# A nanobody against a RelE/ParE family toxin

The target is a RelE/ParE family toxin from a type II toxin-antitoxin system of Iodobacter. The site combines an N-terminal strand with a helical face, where hydrophobic side chains lie among glutamines and glutamates. All complexes here are modeled, so structures and binding outcomes are predictions rather than measurements.

Target: MRLELTQQALSDMQSHAVQYQQQAPELTERFLAELMHGFKLIESIPTAFQLIDETRRRYVVRGFPFLLLYRVDMVNEVVYLLRVYHQRQSYH

Starting nanobody: QVQLQESGGGLVQAGGSLRLSCAASGRTFIIAGMGWFRQAPGKEREFVATINLNGGSTYYTDSVKGRFTISRDNAKNTVYLQMNSLKPDDTAVYYCAALGVAIRGSTRPELYFYWGQGTQVTVSS

Folding the sequences together gives this model.
Amino acid sequence: MRLELTQQALSDMQSHAVQYQQQAPELTERFLAELMHGFKLIESIPTAFQLIDETRRRYVVRGFPFLLLYRVDMVNEVVYLLRVYHQRQSYH
Amino acid sequence: QVQLQESGGGLVQAGGSLRLSCAASGRTFIIAGMGWFRQAPGKEREFVATINLNGGSTYYTDSVKGRFTISRDNAKNTVYLQMNSLKPDDTAVYYCAALGVAIRGSTRPELYFYWGQGTQVTVSS
């Protein structure tokens, strides 16, 4: 199923990647690699991860304190990545 | 959603030149780390060149340094690869790729979320 990144998800990724580049540059590529890993899993098994409400699901990024918030559109056969957010902040 | 479209490939004699273009379009027009990769038959996809958002930082694989120039036109959301002094070993499908973030481009293809369909470059001896 095709994965699409929303503008807000791209903005979230931007903010976190820039922060790593400034504060811990050695982690930046590993962070991006783990995001890509999560994207591929969501794309291949979109219903495998925890529902947080009637329509939205979340995936825990391996080795980083971040969550991927997404929803599945079964009619259009697309998954929308909605947010990339830190575990200490809940988006409901 | 970002879409990338390569153009400018073709057949050229050794020593010749080609200019590839990669036009970005879609929901967002912010193009950050972008790069060119290539894949010859039977080989793994390899890094060619990368450029950052503001065009000030470029990197090239050793085999193309001095012959290829990556550039960008942010007003058109387009990245270019000027290929001079082409050799038969440059024969490959050339792919444009983009990160989803405004940071420095990477030589690692697995970090790129957005990819074009590729354009064939064939260099005859």

Numbering runs sequentially along each chain, without an antibody scheme. Replacements are always in the binder.

## CDR3 across the helical face

Ile103→Ala/Phe113→Arg sharply decreases predicted affinity. In the starting design, Ile103 rests on target Ala17, and Phe113 lies against target Leu3, Leu5, Met36 and Phe39. The mutant has no reliable placement; lost hydrophobic contact is a plausible cause, but either replacement could be responsible.

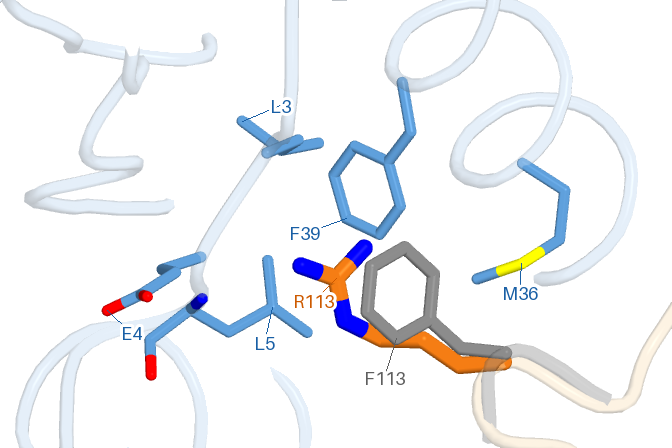
Phe113→Arg overlaid on the earlier pose near target Leu3, Leu5, Met36 and Phe39, with the old side chain gray, the new orange and the target blue. In every panel, a dashed line is a polar contact in that particular model; the description keeps to bonds found in a majority of the models.

Val101→Ala/Ser106→Arg is also predicted to be very damaging. Val101 sits among target Met13, Gln14, Ala17 and Leu32, while Ser106 hydrogen-bonds to target Glu29. Alanine would fill less space and arginine may be too bulky, though the model is too uncertain to tell.

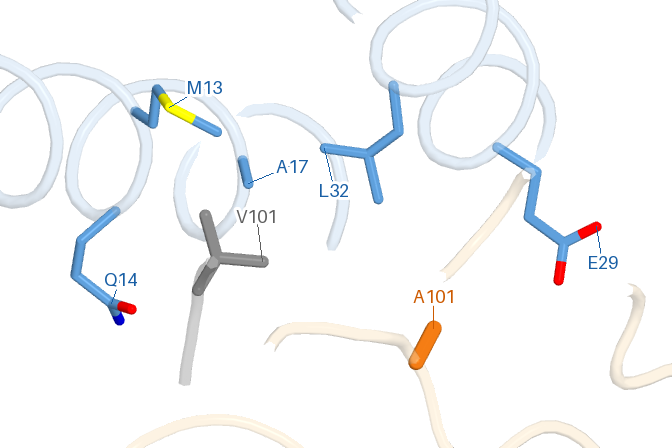
Val101→Ala overlaid on the earlier pose, with target Met13, Gln14, Ala17 and Leu32.

Gly100→Met/Tyr112→Trp is computed to be favorable and becomes the best design so far. Gly100 only grazes target Leu10, whereas methionine reaches Leu5, Met13, Met36 and Phe39. Trp112 makes no lasting contact, so filling this hydrophobic patch is the likelier benefit. The pose also shifts: CDR1 Arg27 and Ile30 engage the target's strand and Leu10, respectively, while binder Thr28 and Ala102 lose hydrogen bonds and Ile103 leaves target Ala17.

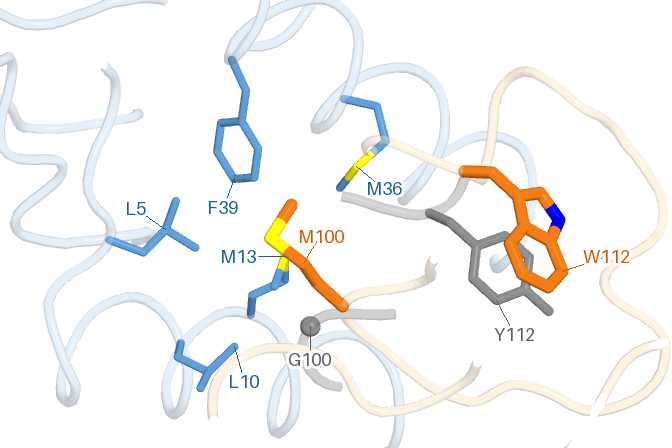
Gly100→Met/Tyr112→Trp with target Leu5, Leu10, Met13, Met36 and Phe39.

## CDR1 and the hydrophobic center

With Phe29→Tyr/Ile103→Pro, predicted affinity falls steeply and no dependable pose emerges. Phe29 only brushes target Gln7, but Ile103 now lies against target Thr28, Glu29 and Leu32. Proline, shorter and restrictive to the backbone, is the stronger suspect.

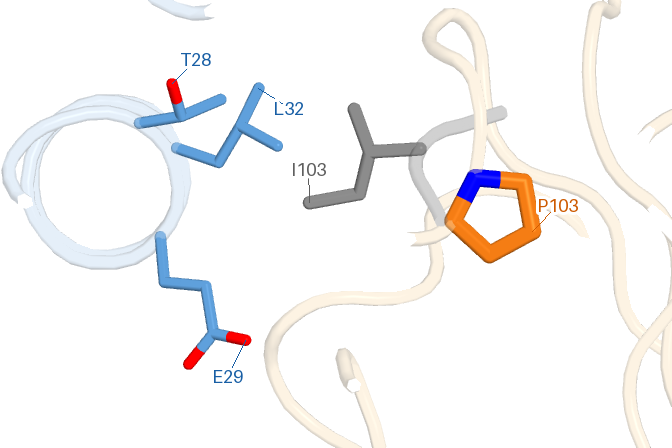
Ile103→Pro with target Thr28, Glu29 and Leu32.

Phe29→Gln/Met100→Leu is predicted to bind more tightly, and both replacements are carried forward. Gln29 makes no steady contact. Leu100 keeps target Met13, Met36 and Phe39 but gives up Leu5, and the backbone of binder Phe113 gains a hydrogen bond to target Lys40. Less flexible than methionine, leucine may cost less to order, although the contacts do not clearly explain the gain.

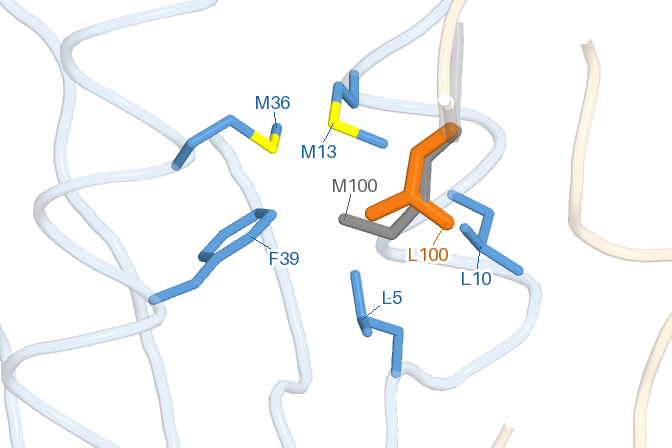
Met100→Leu with target Leu5, Leu10, Met13, Met36 and Phe39.

## CDR3 from target Glu29 to Glu43

Ile103→Pro/Leu111→Ile is computed to be strongly unfavorable. Ile111 retains leucine's contacts with target Glu29, Leu32 and Ala33, but Pro103 lets go of Glu29 and Leu32. The pose shifts, and binder Arg27 loses its hydrogen bond to the target Leu5 backbone. Proline again looks the likelier problem.

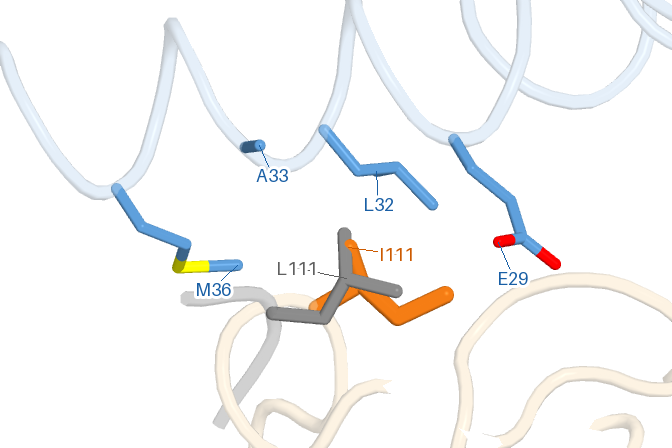
Leu111→Ile with target Glu29, Leu32, Ala33 and Met36.

Gly55→Asp/Trp112→Tyr/Phe113→Arg increases predicted affinity, making this the best design so far. Positions 55, in CDR2, and 112 have no steady target contact before or after. Arg113 gives up target Leu3 and Lys40 but stays against Met36 and Phe39 and forms a salt bridge with Glu43. Its hydrocarbon stem and charged tip suit this boundary between greasy and acidic surface, probably offsetting binder Leu100's withdrawal from Met36 and Phe39. The first mutant's loss may therefore reflect Ala103, or the different surroundings Arg113 had there.

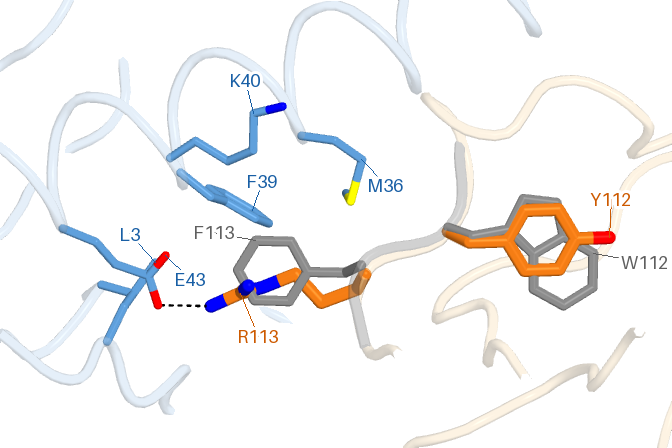
Phe113→Arg/Trp112→Tyr with target Leu3, Met36, Phe39, Lys40 and Glu43.

The Glu110→Val/Leu111→Asn mutant is predicted to bind far more weakly. Position 110 is peripheral, but Leu111 covers target Glu29, Leu32 and Ala33. The binder adopts a different pose, with Asn111 just skimming target Gln21, suggesting that an amide cannot replace this hydrophobic anchor.

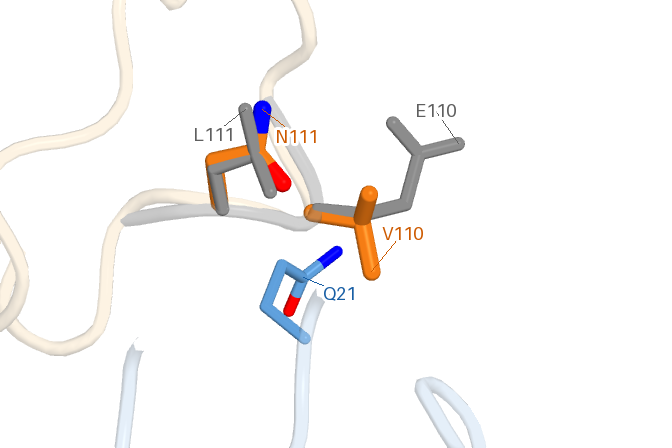
Leu111→Asn/Glu110→Val near target Gln21, with the old binder overlaid on the new pose.

Val101→Thr/Gly105→Leu leaves predicted affinity about the same and is not kept. Threonine, shaped like valine, preserves contact with target Leu32, adds Met13 and hydrogen-bonds to Gln14. Leu105 finds no steady partner. Meanwhile binder Ile103 trades target Glu29 and Leu32 for Val18 and Gln21, so gains and losses may cancel.

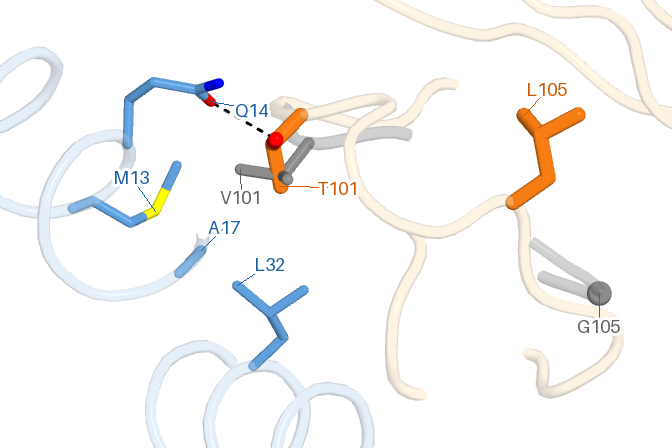
Val101→Thr/Gly105→Leu with target Met13, Gln14, Ala17 and Leu32.

A large decrease in predicted affinity follows Arg108→Tyr/Leu111→Thr/Arg113→Ser. Tyr108 still touches target Glu29, without a complementary charge, and Thr111 loses target Ala33. Ser113 loses target Phe39 and the Glu43 salt bridge and hardly reaches Met36. These combined losses presumably outweigh new contacts from binder Val101 and Ala102.

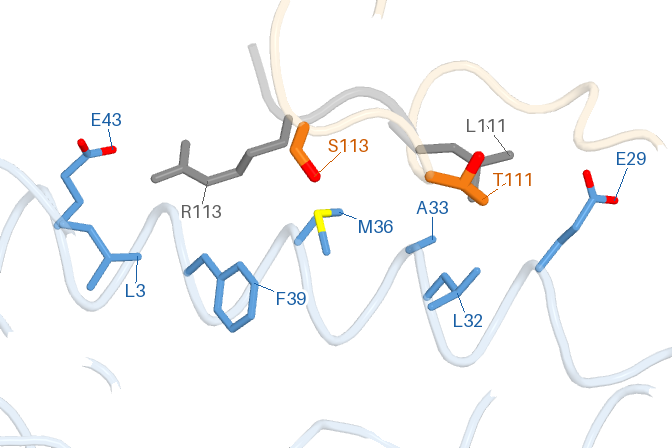
Leu111→Thr/Arg113→Ser with target Glu29, Leu32, Ala33, Met36, Phe39 and Glu43.

## The strand edge and the CDR3 side chains

Leu100→Asn/Ile103→Ala is predicted to be severely damaging. In the best design so far, Leu100 contacts target Leu10 and Met13, and Ile103 contacts Glu29 and Leu32. The mutant cannot be placed reliably, consistent with weakening hydrophobic packing in both places.

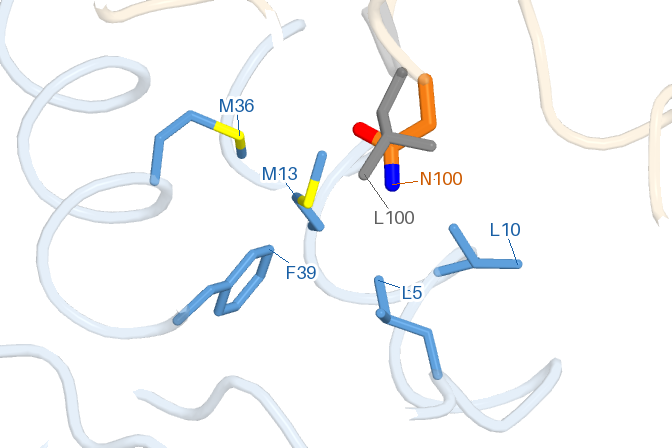
Leu100→Asn overlaid on the earlier pose, with target Leu10, Met13 and their neighbors.

Arg27→Tyr/Ile103→Ala/Gly105→Lys decreases predicted affinity, though less drastically. Tyr27 keeps arginine's hydrogen bond to target Gln7 but loses the one to the Leu5 backbone. Ala103 falls out of contact, and Lys105, like glycine, merely grazes target Glu29. Either loss could account for the decline.

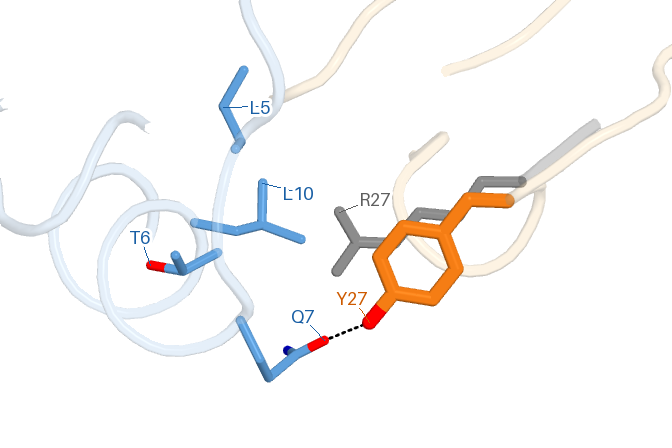
Arg27→Tyr with target Leu5, Thr6, Gln7 and Leu10.

Val101→Leu/Ile103→Thr/Leu111→Val is computed to be highly unfavorable, with no trustworthy pose. The original side chains all meet target Leu32, so enlarging one, making another polar and shortening the last may spoil their joint fit.

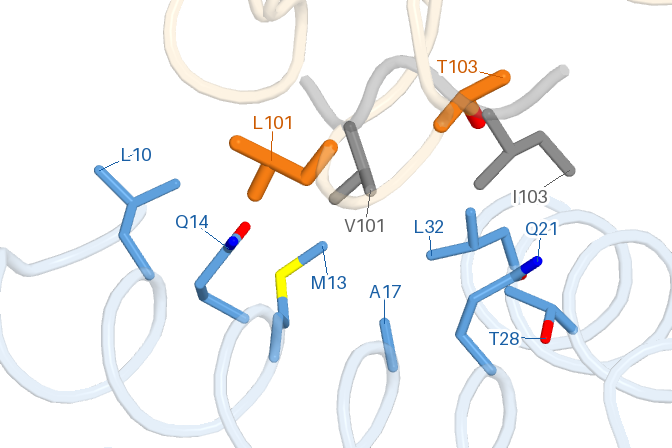
Val101→Leu/Ile103→Thr with target Met13, Gln14, Ala17, Thr28 and Leu32.

For Arg27→Val/Arg108→Glu/Leu111→Gln, predicted affinity drops sharply and the placement is again uncertain. Valine's side chain cannot hydrogen-bond to target Leu5 or Gln7, Glu108 would bring like charge beside target Glu29, and Gln111 would put an amide against Leu32. Any of these could contribute.

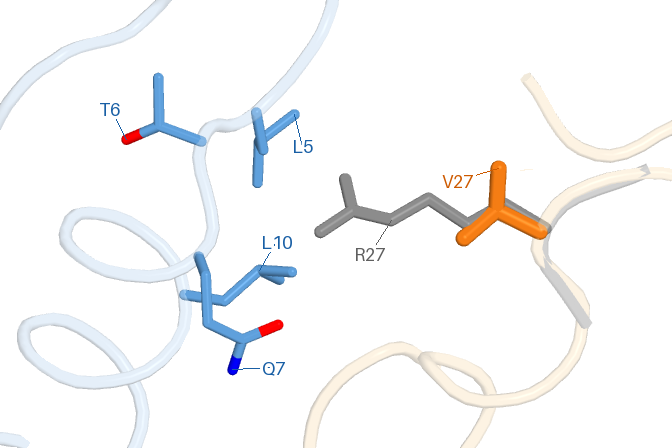
Arg27→Val overlaid on the earlier pose, with target Leu5, Thr6, Gln7 and Leu10.

Leu100→Asn/Leu111→Met is likewise predicted to bind much more weakly, without a convincing pose. Methionine could plausibly still cover target Leu32 and Ala33, so suspicion falls more on polar Asn100 facing target Leu10 and Met13.

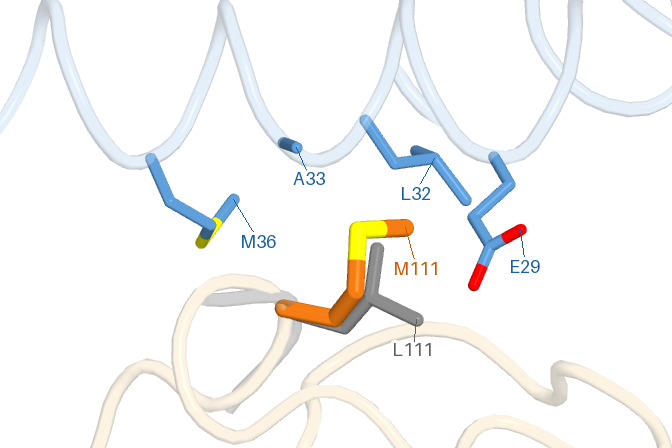
Leu111→Met overlaid on the earlier pose, with target Glu29, Leu32, Ala33 and Met36.

Ile103→Leu/Arg108→Gly/Leu111→Val is predicted to be tolerated, with no clear gain, and is not kept. Leu103 retains target Leu32, Val111 keeps Glu29, Leu32 and Ala33, and Gly108 hydrogen-bonds to Glu29 through its backbone. Binder Thr107 and Glu110 add contacts nearby. Arg108 thus appears dispensable here, and valine alone seems unlikely to explain the earlier Val111 mutant's loss.

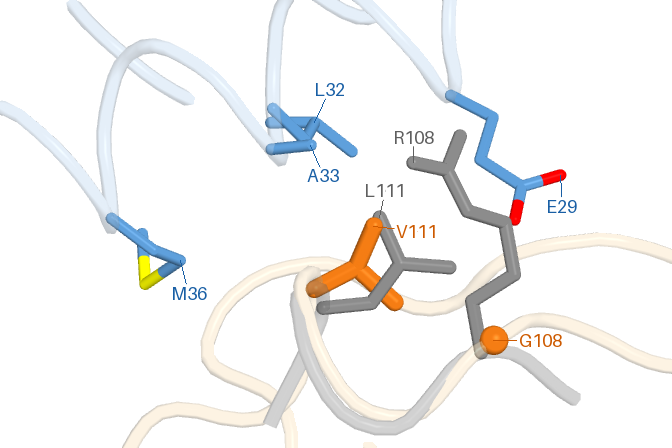
Leu111→Val/Arg108→Gly with target Glu29, Leu32, Ala33 and Met36.

## The whole interface

The best design overall carries Phe29→Gln/Gly55→Asp/Gly100→Leu/Phe113→Arg. It is predicted to bind far more tightly than the start, with a confidently modeled interface.

Final nanobody: QVQLQESGGGLVQAGGSLRLSCAASGRTQIIAGMGWFRQAPGKEREFVATINLNDGSTYYTDSVKGRFTISRDNAKNTVYLQMNSLKPDDTAVYYCAALLVAIRGSTRPELYRYWGQGTQVTVSS

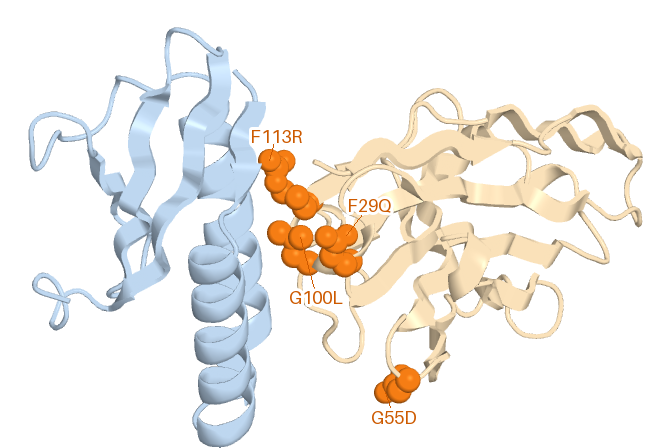
The final complex, target pale blue and binder pale orange, with side chains that differ from the start as orange spheres.

The predictions favor a hydrophobic CDR3 center: leucine at binder position 100 against target Leu10 and Met13, valine or threonine at 101, and aliphatic side chains at 103 and 111 around target Leu32. At the edges, they favor binder Arg113 crossing target Met36 and Phe39 to reach Glu43, and binder Arg27 hydrogen-bonding to target Gln7 and the Leu5 backbone. Binder Gln1 and Ile30 add contacts with the target's strand and Leu10, respectively.

They argue against alanine, proline or threonine at 103, polar residues at 100 or 111, serine at 113 and an acid facing target Glu29. Because every mutant combines replacements, these preferences remain inferences.